# Designing a nanobody against a RusA family nuclease

The surface covered by this nanobody was mostly β-strand, rich in threonine and dotted with charged and aromatic side chains, with a stretch of helix and a loop alongside. It belonged to a RusA family crossover junction endodeoxyribonuclease from Corynebacterium.

Target sequence: MNTITFRVHGIPATQGSKKHVGRGVMVEMNKKLPAWRKAIINTARAVAPKTPLDCPVSVETTIWVPRPKKPRFNVPATPGDLDKYLRAIGDGIEQAGIVKNDARITHWTATKHYATNTTPPGAHITITWKETQ

Starting nanobody: EVQLLESGGGEVQPGGSLRLSCAASGFTISTNIMSWYRQAPGKQREWVSEILINGVIAYAESVKGRFTISRDNAKNTLYLQMSSLRAEDTAVYYCAKVDLRPPGPPELHWGQGTLVTVKP

Computed backbone of the complex, before any changes:
Amino acid sequence: MNTITFRVHGIPATQGSKKHVGRGVMVEMNKKLPAWRKAIINTARAVAPKTPLDCPVSVETTIWVPRPKKPRFNVPATPGDLDKYLRAIGDGIEQAGIVKNDARITHWTATKHYATNTTPPGAHITITWKETQ
Amino acid sequence: EVQLLESGGGEVQPGGSLRLSCAASGFTISTNIMSWYRQAPGKQREWVSEILINGVIAYAESVKGRFTISRDNAKNTLYLQMSSLRAEDTAVYYCAKVDLRPPGPPELHWGQGTLVTVKP
């Protein structure tokens, strides 16, 4: 078993919330996504292998979202769908060169949590694969 | 075994400076996420700063521009240079090795702490 593990600091943002703005054009509505994607890519590039992984991988992640002062639940069962956070991570690790294509991801394990005094907002990411060169 | 030993704490006047050190043994700091935390009297332990394996640095908003984290990989030692100290910076400062464990919470291995007192 081979792994790459890293932490991204920043305010997690969803990806894939598109709006039709006319003439067949779709735009990403989450204005916070560019900064989040940049944070993912910058950190992921530092741990990326020389050659992007071209084999099945599993991805485990914890998404740490900012905690409101009076949360309704002890976990962020709030707007910001978990799968859309995963889309941002998948595209980010592909663009950073960890995986050749995010289609190589055959297994996701993911949880949303509120950030705490000891765990700031961001994402914790582990990528696992069996093949060795 | 993982061991972390903080030093460099003491009393300082407002506006003063201190440098904290954290000597690590039983593991290599350059291949781990290393963080500083602090705990003021009557408060929860809170994150201050960290340095990632790739050298990326992050700070809590309350200390940006005043604190500088660094490491000396040859000495296996983590540092926190504190300047422009304020009364609210009074706390026990802890060095930590951070083991990320997605999809769950991280595991933290703490040092013993070093006391910083900023006189009112």

All structures were computer models, and every effect on binding was predicted from them rather than measured. Residues are numbered sequentially along each chain, not by an antibody scheme.

At the start, the binder's CDR3 lay across the strands, reaching target residues including Glu60, Thr62, Trp64 and His124. CDR2 covered target Arg7 and His9 and extended to Ala46 in the helix. Framework residues Tyr37 and Trp47 met the target loop running from Asn117 to Pro120. Each variant was made from the working design, meaning the best design up to that point.

## I53P + P103I

Combining I53P in CDR2 with P103I in CDR3 was predicted to be helpful. Binder Pro103 had made backbone hydrogen bonds to target Thr62 and Thr111 and rested against Thr109 and Ala110. Isoleucine gave up those bonds and lay against target Glu60, Thr61 and Thr109, while neighboring binder Pro102 lost some packing.

A branched hydrophobic side chain may suit the methyl groups of a threonine-rich surface. Position 53 had no lasting contact before or after, but proline could have shaped CDR2, so the credit could not be divided. Both substitutions entered the working design.

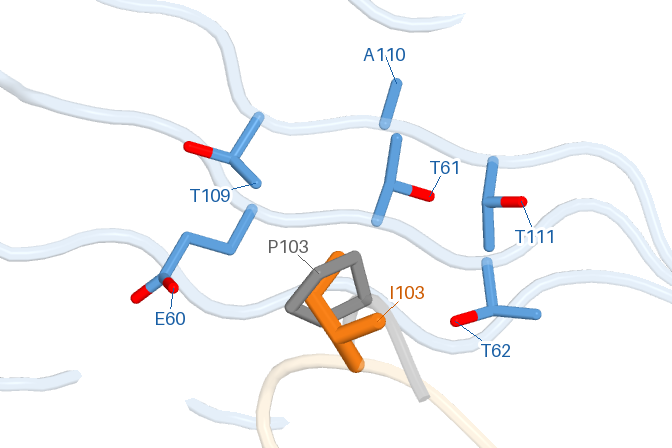
P103I is shown with the old side chain in gray, the new one in orange, and target residues including Glu60, Thr61, Thr62 and Thr109 in blue. In every panel, a dashed line is a polar contact in that particular model; some don't hold up in repeat predictions, and the text doesn't count them.

## L52Q

With L52Q in CDR2, the nanobody was expected to be a stronger binder. Leucine had leaned on target His9, whereas glutamine hydrogen-bonded to the backbone of target Arg7. An amide can satisfy an exposed backbone group as a hydrocarbon cannot, which probably outweighed the contacts lost elsewhere. Gln52 was carried forward.

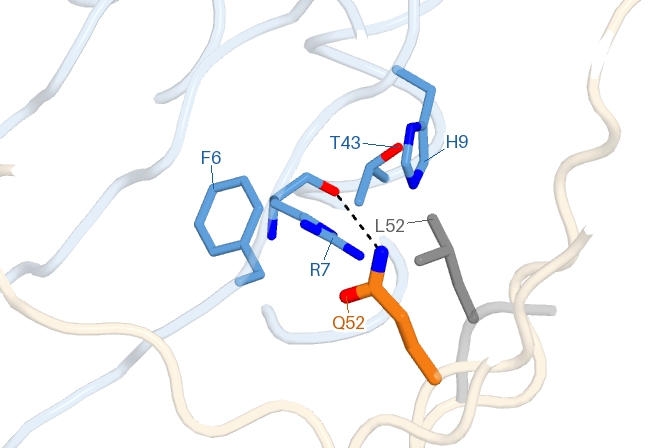
L52Q is shown beside target Phe6, Arg7, His9 and Thr43.

## S35E + N54F + P102N

S35E, N54F and P102N, one in each CDR, were together predicted to be harmful. Binder Glu35 formed a salt bridge with target Arg7, which serine had only grazed, and binder Asn102 added a hydrogen bond to target Glu60. At the target helix, binder Phe54 kept contact with Val47 but lost Ala46.

The added polar contacts did not explain the decline. Stripping water from polar groups or losing proline's rigidity may have cost more than they returned. The working design was unchanged.

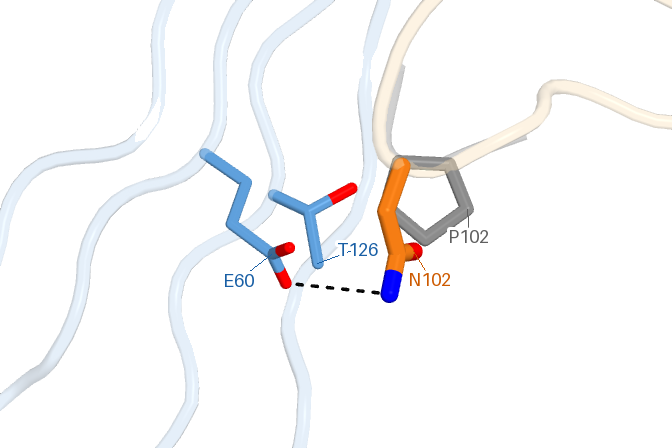
P102N is shown with target Glu60 and Thr126.

## S35G + E50I + L100F

The variant carrying S35G in CDR1, E50I in CDR2 and L100F in CDR3 was expected to be a much weaker binder. Binder Glu50 had formed a salt bridge with target Arg7 and a hydrogen bond with His9, and isoleucine could supply neither. Binder Phe100 stayed against target Arg7 and His124 but lost Phe6, and binder Gly35 made no stable contact. The bond from framework Tyr37 to the backbone of target Thr118 also disappeared.

Removing the carboxylate was a plausible cause, although this variant did not isolate it. None of the substitutions was kept.

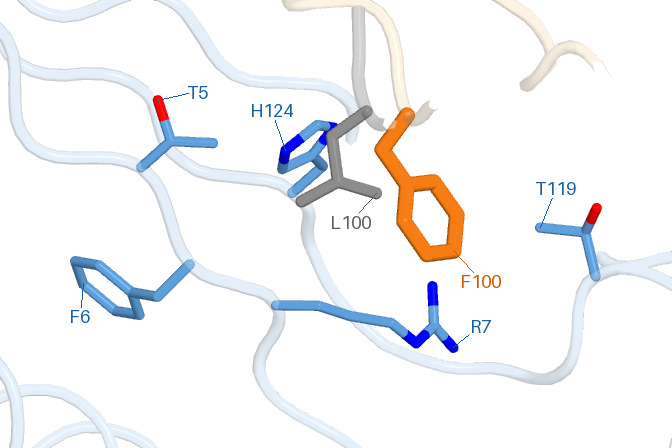
L100F is shown among target Thr5, Phe6, Arg7, Thr119 and His124.

## T28S

T28S in CDR1 was predicted to be harmless. Neither threonine nor serine engaged the target consistently, so removing a methyl group here presumably mattered little. With no clear gain, the working design retained Thr28.

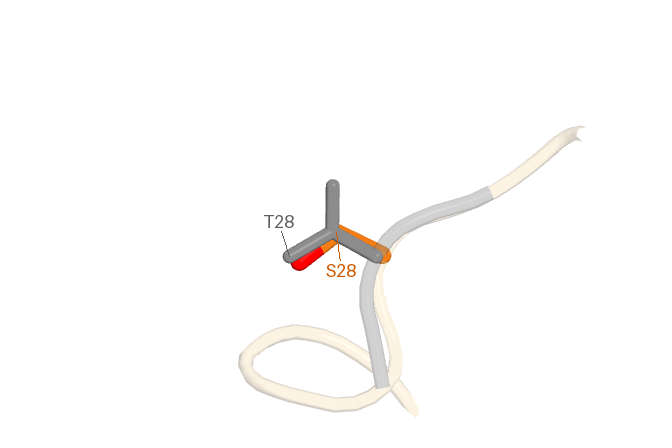
T28S is shown with no target residue near enough to be drawn.

## S35D + N54V + L100D

Predicted binding was about the same after S35D, N54V and L100D, spread over the three CDRs. Both new aspartates formed salt bridges with target Arg7. Binder Asp100 also hydrogen-bonded to target His124 while losing leucine's contact with Phe6. Binder Val54 covered target Ala46 and Val47, as asparagine had.

Target Arg7 already had an acidic partner in binder Glu50, so further carboxylates may have gained only enough to offset desolvation and mutual repulsion. The variant was not adopted.

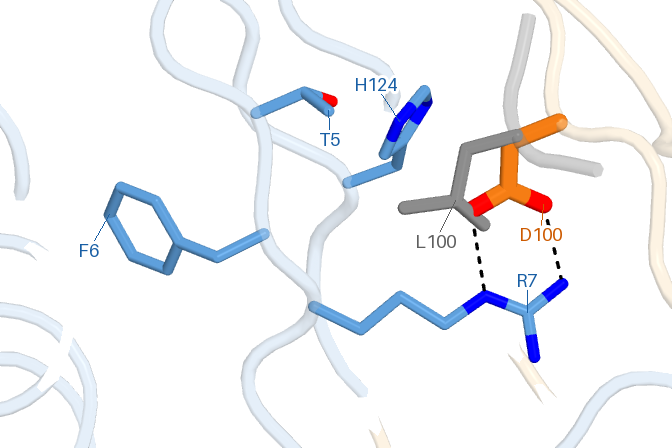
L100D is shown with target Thr5, Phe6, Arg7 and His124.

## E50S

On its own, E50S in CDR2 was predicted to be harmful. Serine, short and uncharged, only brushed target Arg7 and His9, losing glutamate's salt bridge and hydrogen bond. New contacts from binder Gln44 and Gln52 did not make up the difference. This substitution isolated position 50 and suggested that glutamate's reach and charge were valuable there. Glu50 stayed.

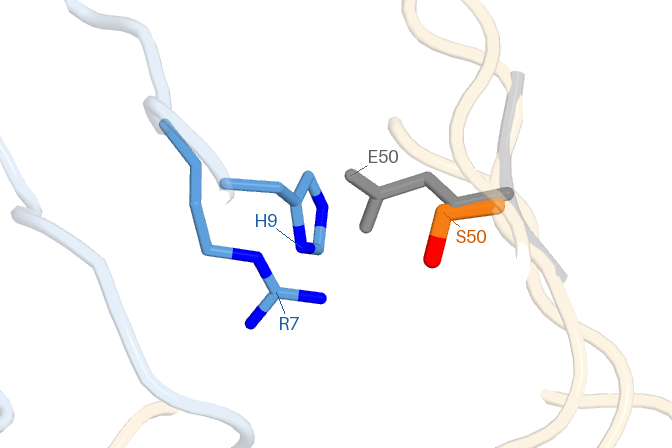
E50S is shown next to target Arg7 and His9.

## E50L + Q52W + G104W

E50L and Q52W in CDR2, with G104W in CDR3, were expected to give a far weaker binder. No reliable binding arrangement emerged, so the new contacts were unknown. In the working design, Glu50 and Gln52 had made polar contacts at target Arg7 and His9, and the backbone of binder Gly104 had bonded to target Thr62. Bulky hydrophobic replacements could have disrupted either patch, and all were discarded.

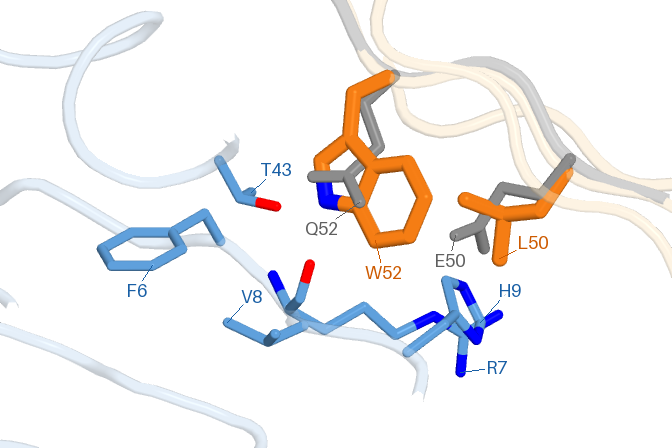
Q52W and E50L are laid onto the working design's pose, near target Phe6, Arg7, Val8, His9 and Thr43.

## E50H + P106S + L108Q

Joining E50H in CDR2 to P106S and L108Q in CDR3 was predicted to be very harmful. This variant could not be placed on the target with confidence either. Histidine lacked the negative charge that binder Glu50 had offered target Arg7, and serine removed the proline ring that had rested on target His124. Binder Leu108 had only skimmed target Thr118. The cause could not be pinned to one substitution, and the working design stood.

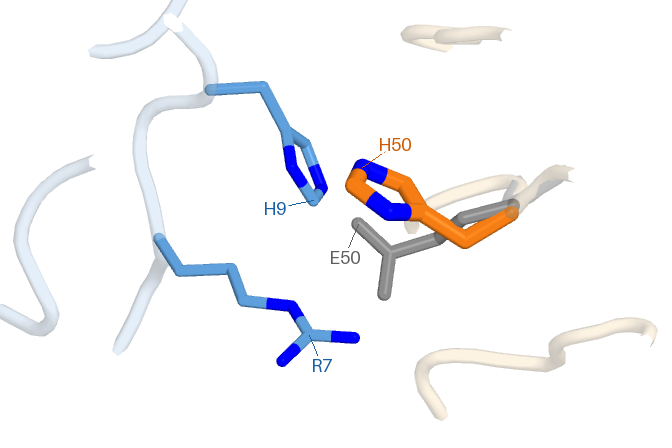
E50H is laid onto the working design's pose, beside target Arg7 and His9.

## I33L

I33L in CDR1 was expected to make neither a stronger nor a weaker binder. Leucine reached target Arg7, where isoleucine had made no lasting contact, and binder Gln52 also settled against that arginine. The extra packing apparently added little, and Ile33 was retained.

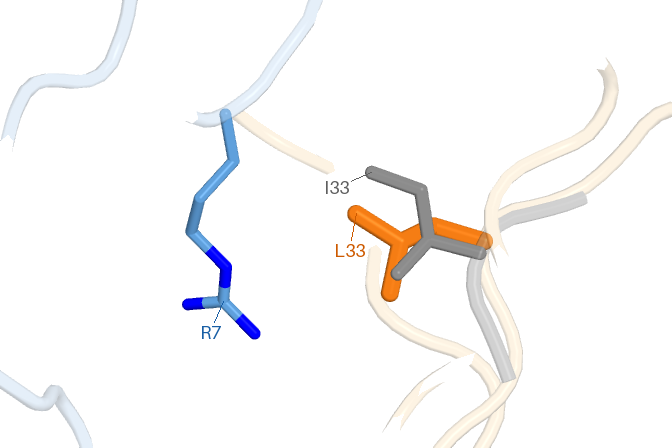
I33L is shown with target Arg7.

## N54A + D99T + R101P

N54A in CDR2, together with D99T and R101P in CDR3, was predicted to be helpful. Binder Arg101 had scarcely reached target Thr126. After the change, the backbones of binder Pro101 and Gly104 hydrogen-bonded to target His124, and binder Pro106 shifted from target His124 to Trp64. Binder Ala54 kept target Ala46 but lost Val47, and position 99 remained without a stable contact.

Proline restricts backbone rotation and may have held CDR3 in a shape suited to the strands, although its contribution was not isolated. All three substitutions joined the working design.

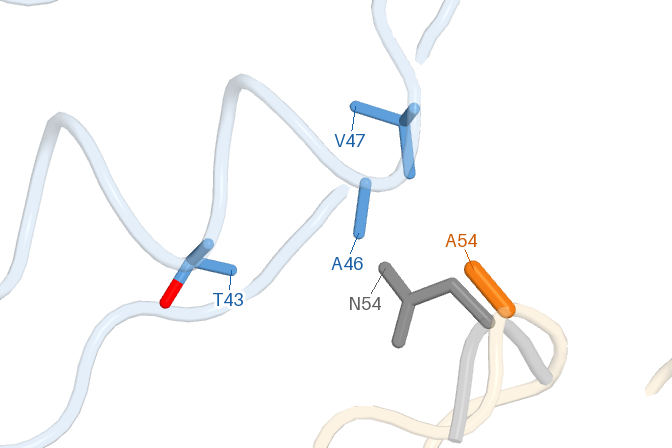
N54A is shown against target Thr43, Ala46 and Val47.

## V98P + L108N

With V98P and L108N, toward opposite ends of CDR3, a much weaker binder was expected. Position 98 only grazed target Arg7 before and after, and binder Asn108 lost leucine's marginal contact with target Thr118. Farther along the loop, binder Pro101 and Gly104 lost their backbone bonds to target His124. The replaced residues therefore probably supported the loop's shape, and the working design kept them.

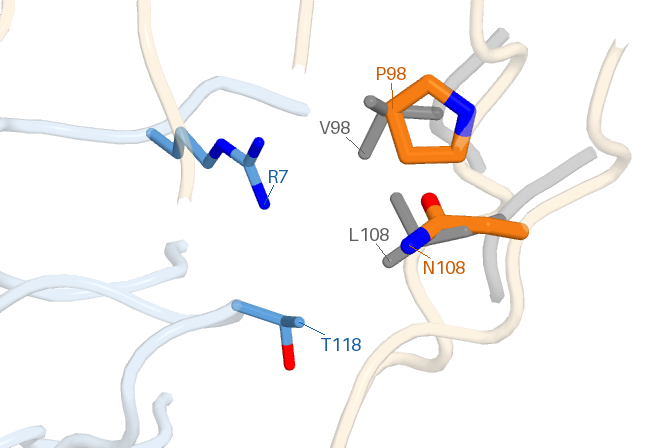
V98P and L108N are shown with target Arg7 and Thr118.

## G104I

The single CDR3 substitution G104I was predicted to be harmful. Glycine's backbone had hydrogen-bonded to target Thr62 and His124, whereas isoleucine made only glancing contact with Thr62 and Trp64. Binder Pro101 also lost its bond to target His124, and binder Ile103 slipped off target Thr61. Glycine likely allowed a close approach or a turn that a β-branched residue could not, and it remained in place.

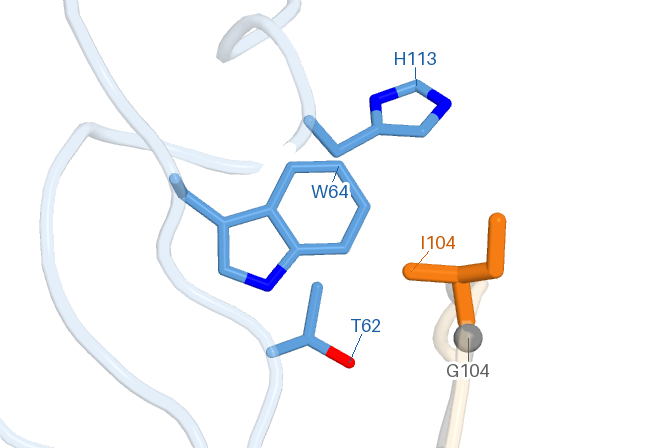
G104I is shown near target Thr62, Trp64 and His113.

## L100Y + P105A

In CDR3, L100Y and P105A were predicted to be harmless but brought no clear gain. Binder Tyr100 hydrogen-bonded to target Arg7, kept His124 and traded Thr5 for Trp64, while binder Ala105 largely lost proline's contact with that tryptophan. The salt bridge from binder Glu50 to target Arg7 and the bond from binder Gly104 to target His124 disappeared. Tyrosine's new contacts may have balanced these losses. The working design did not change.

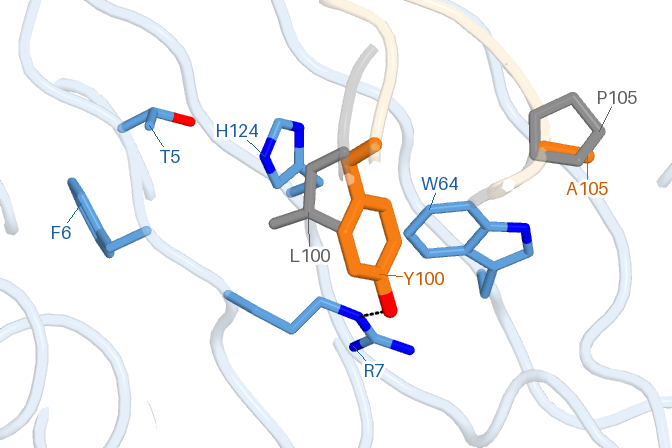
L100Y and P105A are shown among target Thr5, Phe6, Arg7, Trp64 and His124.

## Q52N + I103P + P106E

Q52N in CDR2, with I103P and P106E in CDR3, was predicted to be strongly harmful. The shorter binder Asn52 lost the bond to the backbone of target Arg7. Restored binder Pro103 hardly reached target Glu60 and did not recover its original hydrogen bonds. Binder Glu106 exchanged packing on target Trp64 and Thr119 for a salt bridge with Arg7.

Backbone bonds from binder Pro101 to target His124 and from binder Gly104 to target Thr62 were also lost, suggesting that CDR3 had been unseated. The variant was set aside.

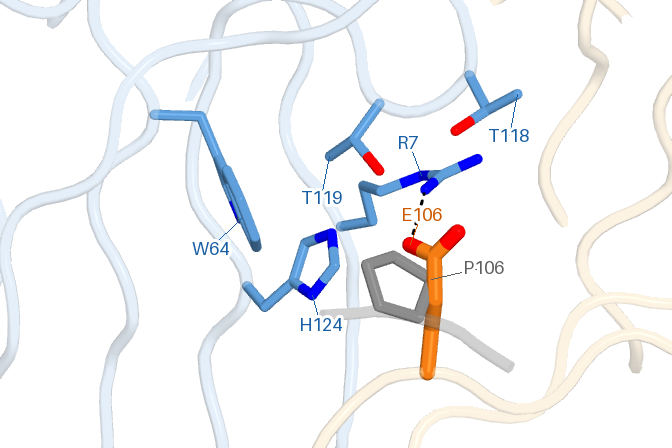
P106E is shown with target Arg7, Trp64, Thr118, Thr119 and His124.

## The resulting design

The best design overall carried L52Q + I53P + N54A + D99T + R101P + P103I. It was expected to be a much stronger binder than the starting nanobody, and its interface was modeled with confidence.

Final sequence: EVQLLESGGGEVQPGGSLRLSCAASGFTISTNIMSWYRQAPGKQREWVSEIQPAGVIAYAESVKGRFTISRDNAKNTLYLQMSSLRAEDTAVYYCAKVTLPPIGPPELHWGQGTLVTVKP

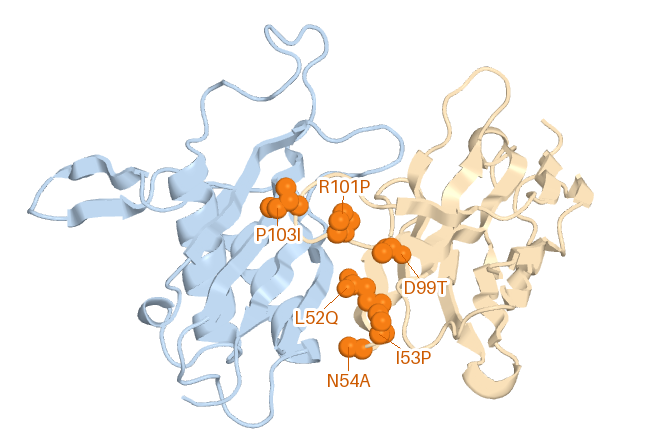
The final complex is shown with the target in pale blue, the binder in pale orange, and side chains that differ from the start as orange spheres.

## What the predictions favored

At target Arg7 and His9, the predictions favored polar CDR2 side chains with enough reach: glutamate at binder position 50 and glutamine at 52. Every variant that replaced Glu50 fared worse, while none that added another acidic partner for target Arg7 improved. A small residue at binder position 54 sufficed against the helix.

Across the strands, they favored a largely nonpolar, proline-rich CDR3 whose backbone could bond to target Thr62 and His124. In the binder, that meant Pro101, a branched hydrophobic Ile103 and Gly104, with Val98 and Leu108 as likely supports. Several of these preferences came only from combined substitutions, and position 100 accepted aspartate or tyrosine in such combinations. Framework Tyr37, Gln44, Arg45, Trp47 and Trp110 held the target loop but were never varied.

The changes to avoid were removing the charge at binder position 50, adding bulk at 104, and disturbing the ends of CDR3, even where they hardly met the target.